# Minibinder design against a Deinococcus RNA polymerase sigma subunit

A glycine sits partway along a helix of the target, the RNA polymerase subunit sigma from Deinococcus. Having no side chain, it leaves a shallow hollow among hydrophobic neighbours, with arginines and a lysine nearby.

Target sequence: MTSNVMISADSDAALLRTLAGSRMGGASLPTADELGQCVRPFLPVLFALADRAGVADREAAVFAMLDEVQHWCHCWESTGLPARAWVVGMAQKRLRQYQLSNQH

Starting minibinder, 65 residues: SSPRRRRRAELLARLPPRVRDSIEILGLSPSEAAAYIDFMHQKDPDLKDNEELIEVKEEFLELAA

All structures and outcomes here come from computation, and none from measurement.

In the starting model, the binder's third helix lays Tyr36, Phe39 and Met40 over that glycine, Gly89. Its second helix meets target Arg52, Val88 and Gln92, and the loop after the third helix reaches target Lys93 and Arg96. Each round mutates the running best, initially the starting design.

1. With proline in place of Ser2, the design is predicted to bind better and becomes the running best. Neither residue makes a lasting contact with the target, so the interface does not explain the gain. Proline often suits the beginning of a helix, which may be its role here.

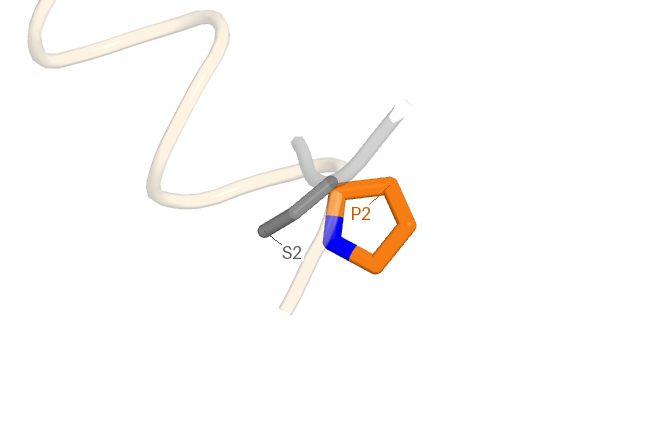
Proline in place of Ser2, with the old side chain gray and the new one orange; target residues, blue in close-ups, are too distant to appear. These views use one predicted model apiece and draw its polar contacts as dashes; the description keeps to bonds found in a majority of the models.

2. Tyrosine in place of Leu28 and arginine in place of Lys43 give a design predicted to bind far worse, and neither is kept. Binder Leu28, in a loop, only grazes target Ala85, as Lys43 in the third helix does target Lys93. The variant cannot be placed reliably on the target. Both replacements are larger, but this round cannot separate their effects.

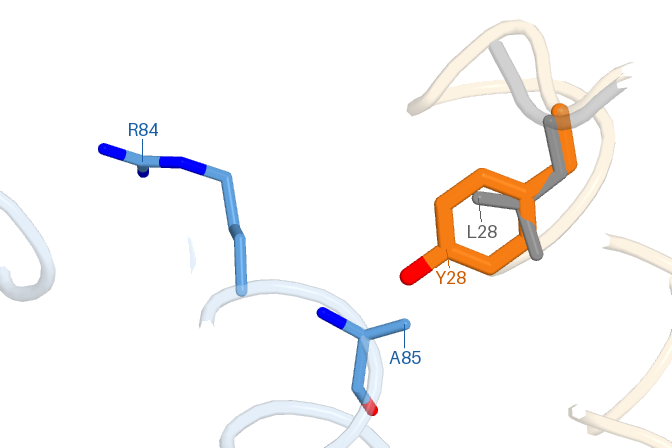
Tyrosine in place of Leu28, overlaid on the earlier design's pose beside target Arg84 and Ala85.

3. Aspartate in place of Tyr36, with methionine in place of Phe39, makes predicted binding much worse, so the running best stands. Binder Tyr36 covers target Ala85 and Gly89, while Phe39 nestles among target Leu81, Trp86, Gly89 and Met90. No dependable binding mode remains. Removing both rings and bringing a charge to a nonpolar surface are plausible causes.

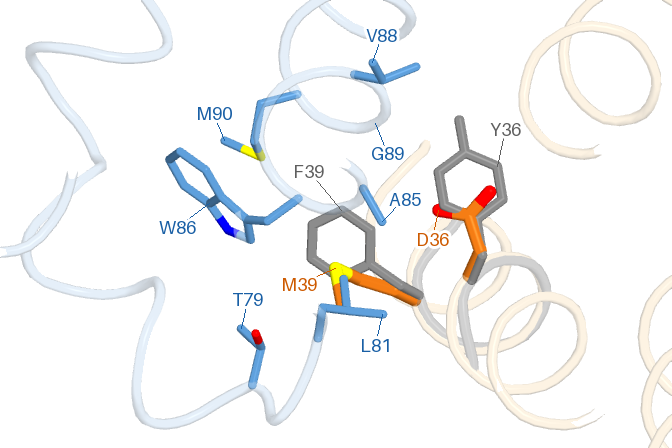
Aspartate in place of Tyr36 and methionine in place of Phe39, overlaid on the earlier pose near target Leu81, Ala85, Trp86, Gly89 and Met90.

4. A binder with serine in place of Met40 is predicted to bind far worse and is dropped. Methionine rests against target Gly89, whereas serine makes no stable contact, and binder Pro45 also loses touch with target Lys93. Reaching the backbone at a glycine probably takes a longer, more hydrophobic side chain than serine offers.

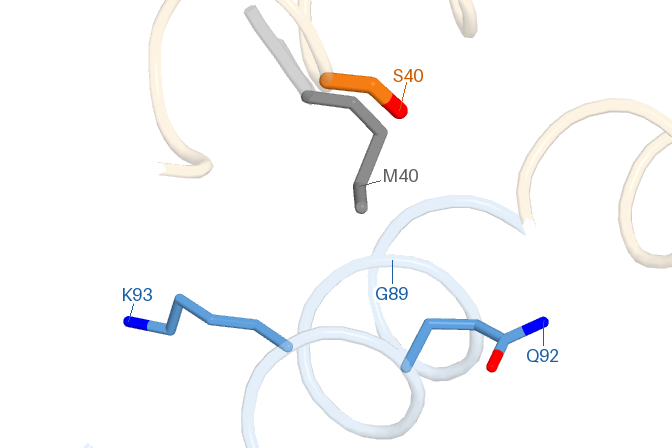
Serine in place of Met40, with target Gly89, Gln92 and Lys93.

5. Tyrosine in place of Leu28, now alone, yields a design predicted to bind far worse, and leucine stays. Its glancing contact with target Ala85 gives way to an uncertain placement of the whole binder. The ring may crowd the interface or disturb the loop. This mutation could account for round 2, leaving the effect of arginine at binder position 43 unresolved.

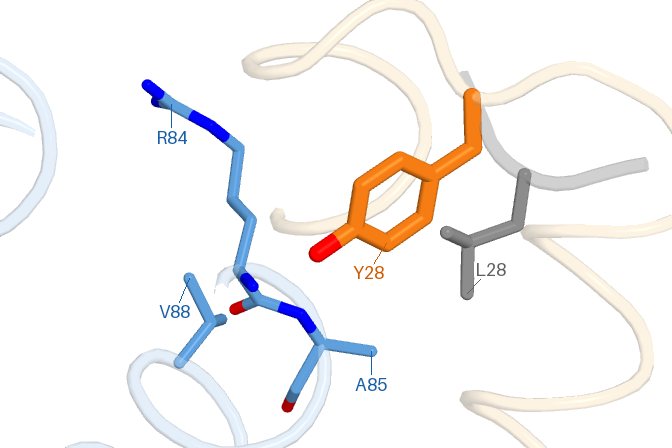
Tyrosine in place of Leu28, with target Arg84, Ala85 and Val88.

6. Methionine in place of Leu26 and glutamate in place of Asp46 sharply worsen predicted binding and are discarded. Binder Leu26, on the second helix, fits against target Arg84, Ala85 and Val88, and Asp46 forms a salt bridge from its loop to target Arg96. The variant finds no convincing position. Both mutations preserve chemical character, which suggests that shape or reach matters at one site or both.

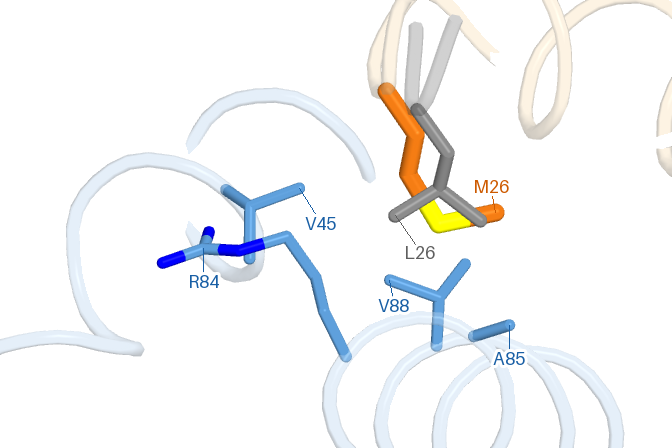
Methionine in place of Leu26, with target Val45, Arg84, Ala85 and Val88.

7. With leucine in place of Arg18 and arginine in place of Lys43, the design is predicted to bind much worse, leaving the running best unchanged. Binder Arg18 hydrogen-bonds through its backbone to target Gln92 and lies against target Arg96 despite their like charges, while Lys43 only brushes target Lys93. Leucine would remove the repulsion at position 18, yet the complex becomes uncertain. Either mutation could be responsible.

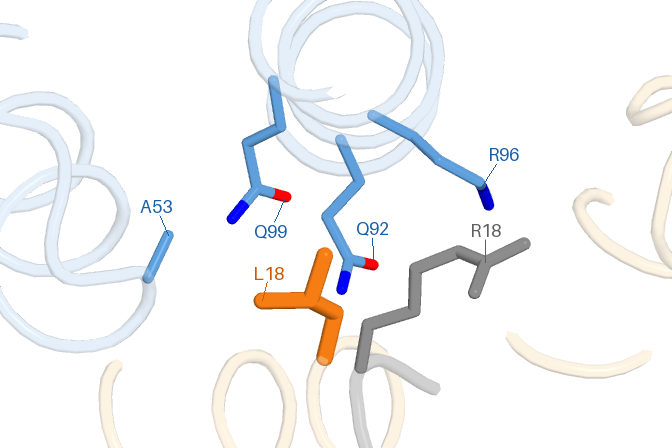
Leucine in place of Arg18, with target Ala53, Gln92, Arg96 and Gln99.

8. Asparagine in place of Asp21 and leucine in place of Tyr36 produce a variant predicted to bind far worse, which is set aside. Asparagine still touches target Arg52, but a hydrogen bond replaces the salt bridge. Leucine keeps target Ala85 and loses Gly89. Elsewhere, binder Glu24, Ile25 and Leu26 gain target Arg52, Ala48 and Val45 respectively, while binder Leu26, Met40 and Pro45 lose target Ala85, Gly89 and Lys93. The binder seems to shift away from the glycine toward the helix bearing Arg52.

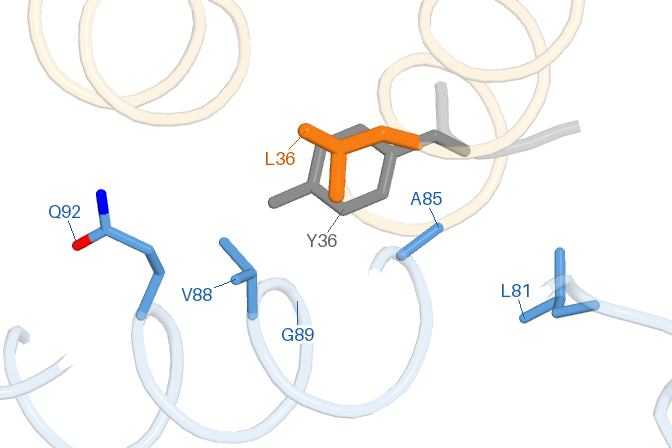
Leucine in place of Tyr36, with target Leu81, Ala85, Val88, Gly89 and Gln92.

9. Phenylalanine in place of Tyr36 and glutamine in place of Pro45 give a design predicted to bind better, and both carry forward. The ring still covers target Ala85 and Gly89, while glutamine gives up the loop proline's contact with target Lys93. Shedding the hydroxyl may suit this nonpolar patch, or the loop may benefit from added flexibility. Neither mutation is tested alone.

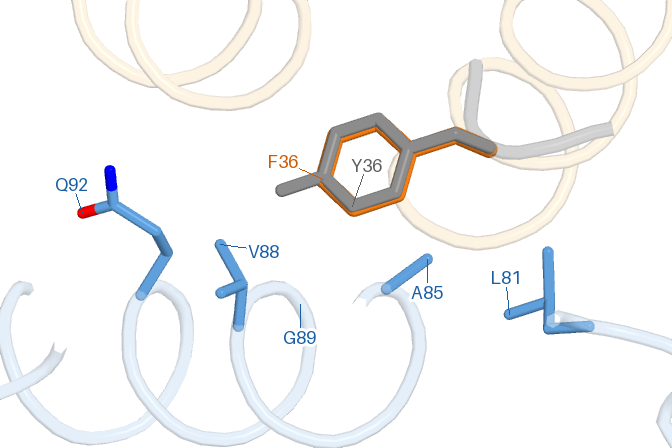
Phenylalanine in place of Tyr36, with target Leu81, Ala85, Val88, Gly89 and Gln92.

10. With alanine in place of Ile25, the binder is predicted to bind far worse, so isoleucine remains. In the starting model this second-helix residue leans on target Arg52, and with alanine the binder has no well-defined placement. The larger side chain may support the nonpolar stem of that arginine, the binder's own fold, or both.

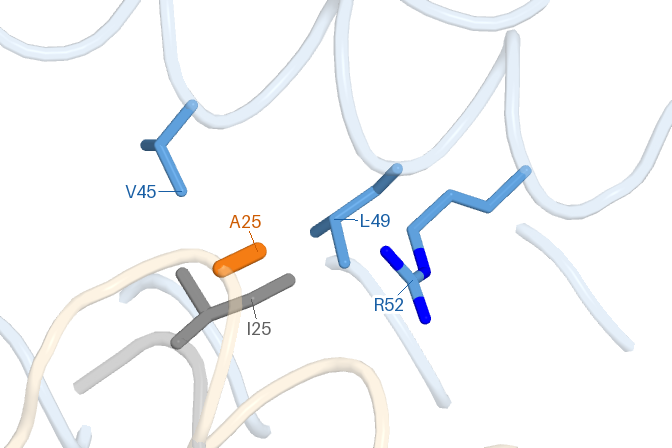
Alanine in place of Ile25, with target Val45, Leu49 and Arg52.

11. Lysine in place of Arg18 and glycine in place of Ser22 make predicted binding much worse and are not retained. Both original residues hydrogen-bond to target Gln92, Arg18 through its backbone. The variant's contacts cannot be read reliably. Lysine could in principle keep the backbone bond, whereas glycine removes a hydroxyl and tends to loosen helices, making it the likelier, though unproven, cause.

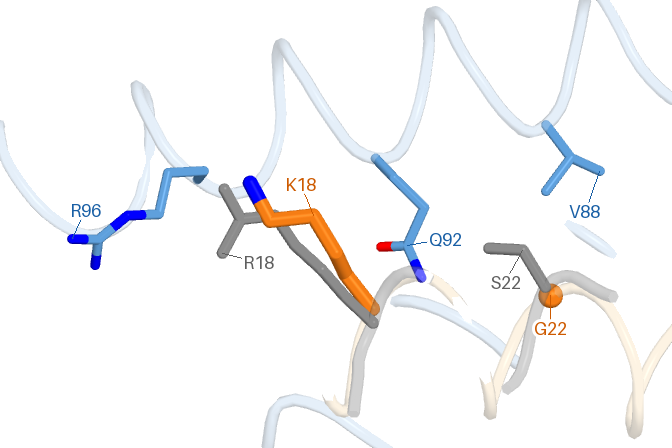
Lysine in place of Arg18 and glycine in place of Ser22, with target Val88, Gln92 and Arg96.

12. A design carrying glutamate in place of Asp21 and methionine in place of Phe36 is predicted to bind far worse and is dropped. No trustworthy arrangement replaces the salt bridge to target Arg52 and the ring over target Ala85 and Gly89. As in round 8, these binder positions change together, so altered geometry at one cannot be separated from ring loss at the other.

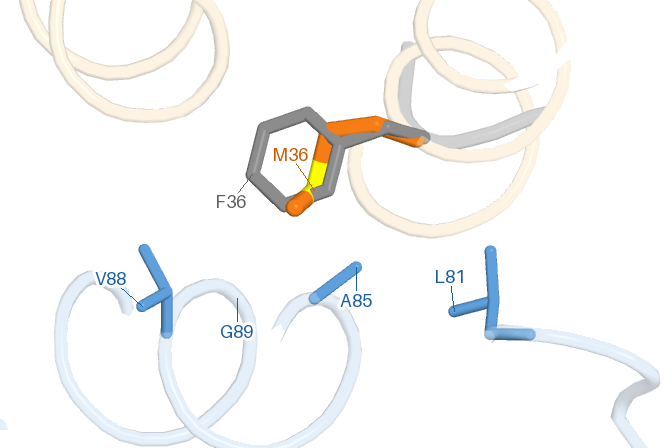
Methionine in place of Phe36, with target Leu81, Ala85, Val88 and Gly89.

13. Tyrosine in place of Phe36, with leucine in place of Phe39, greatly worsens predicted binding, and both phenylalanines stay. Their rings span the target from Leu81 to Met90 around the glycine, while the variant has no reliable docking position. Earlier designs accommodate Tyr36, so suspicion falls on Leu39, which may be too small to fill the space beside target Trp86.

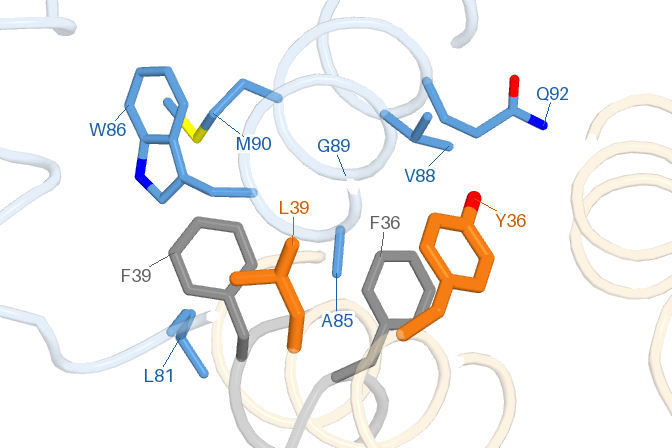
Tyrosine in place of Phe36 and leucine in place of Phe39, with target Leu81, Ala85, Trp86, Gly89 and Met90.

14. With tryptophan in place of both Phe36 and Asp46, the design is predicted to bind far worse, and the running best holds. The originals cover target Ala85 and Gly89 and pair with target Arg96, respectively, but where the tryptophans sit is uncertain. The larger ring may overfill the hollow, and tryptophan at binder position 46 cannot form the salt bridge.

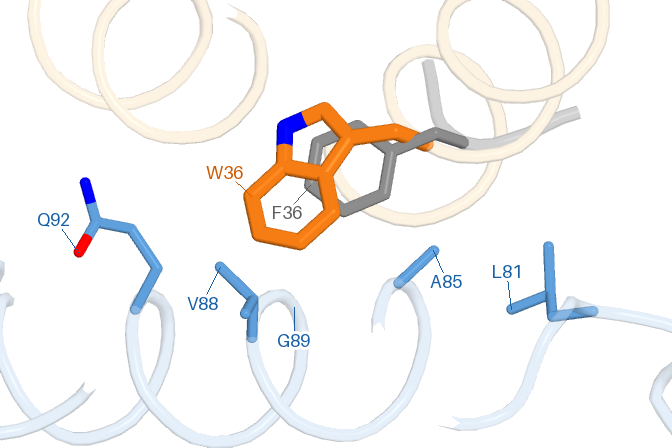
Tryptophan in place of Phe36, with target Leu81, Ala85, Val88, Gly89 and Gln92.

15. Tyrosine in place of Glu32 and isoleucine in place of Lys43 yield a design predicted to bind better, which becomes the running best. Tyrosine keeps the glutamate's contact with target Pro82, and aromatic rings often pair well with proline. Where lysine only skims target Lys93, isoleucine settles against both Met90 and Lys93, also removing a positive charge near that lysine. Either mutation may help by extending the third helix's nonpolar face.

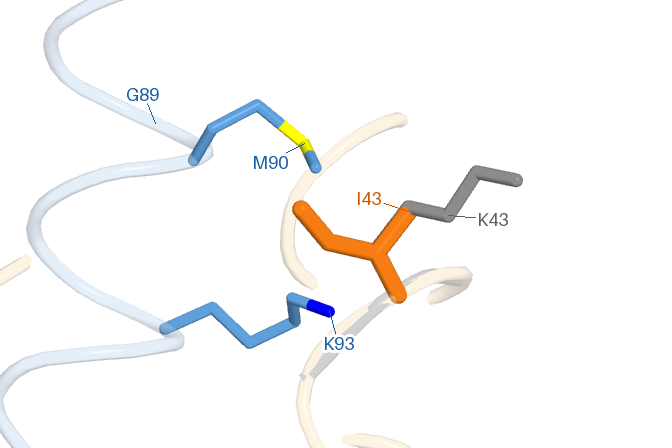
Isoleucine in place of Lys43, with target Gly89, Met90 and Lys93.

16. Methionine in place of Ile43 and phenylalanine in place of Asp44 give a variant predicted to bind much worse, and neither is adopted. Binder Ile43 lies against target Met90 and Lys93, and loop residue Asp44 lightly touches that lysine. The variant's placement is unclear. It may suffer from losing the branched side chain's fit, a negative charge near the lysine, or both.

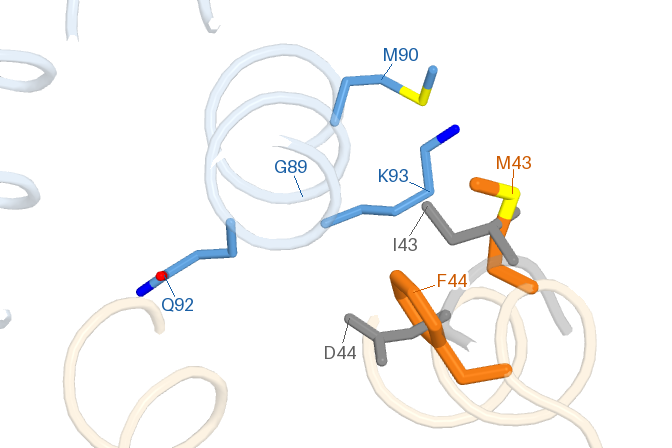
Methionine in place of Ile43 and phenylalanine in place of Asp44, overlaid on the earlier pose with target Gly89, Met90, Gln92 and Lys93.

The overall best is the design from round 15, carrying Pro2, Tyr32, Phe36, Ile43 and Gln45. It is predicted to bind far better than the start, with a confidently modelled interface.

Final sequence: SPPRRRRRAELLARLPPRVRDSIEILGLSPSYAAAFIDFMHQIDQDLKDNEELIEVKEEFLELAA

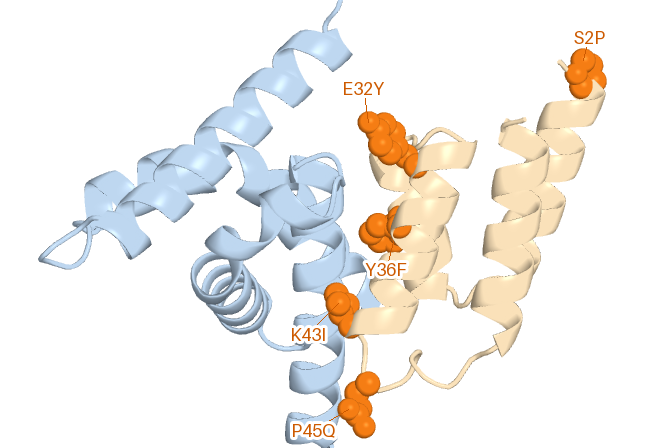
The final complex, with the target pale blue, the binder pale orange and side chains that differ from the start as orange spheres.

The predictions favor a hydrophobic helix face across target Gly89: phenylalanines at binder positions 36 and 39, and a long nonpolar side chain such as methionine at 40. Binder Tyr32 against target Pro82 and Ile43 against target Met90 and Lys93 are favored as a pair. Around this core, the best design keeps Leu26 against target Ala85 and Val88, hydrogen bonds from Ser22 and the Arg18 backbone to target Gln92, and short acidic side chains at 21 and 46 facing target Arg52 and Arg96.

The clearest things to avoid in the binder are serine at 40, tyrosine at 28 and alanine at 25, even though Ile25 is not among the final model's steady contacts. Replacing the ring at 36 or 39 with a nonaromatic side chain, or enlarging 36 to tryptophan, also looks unfavorable, though that evidence comes only from paired mutations.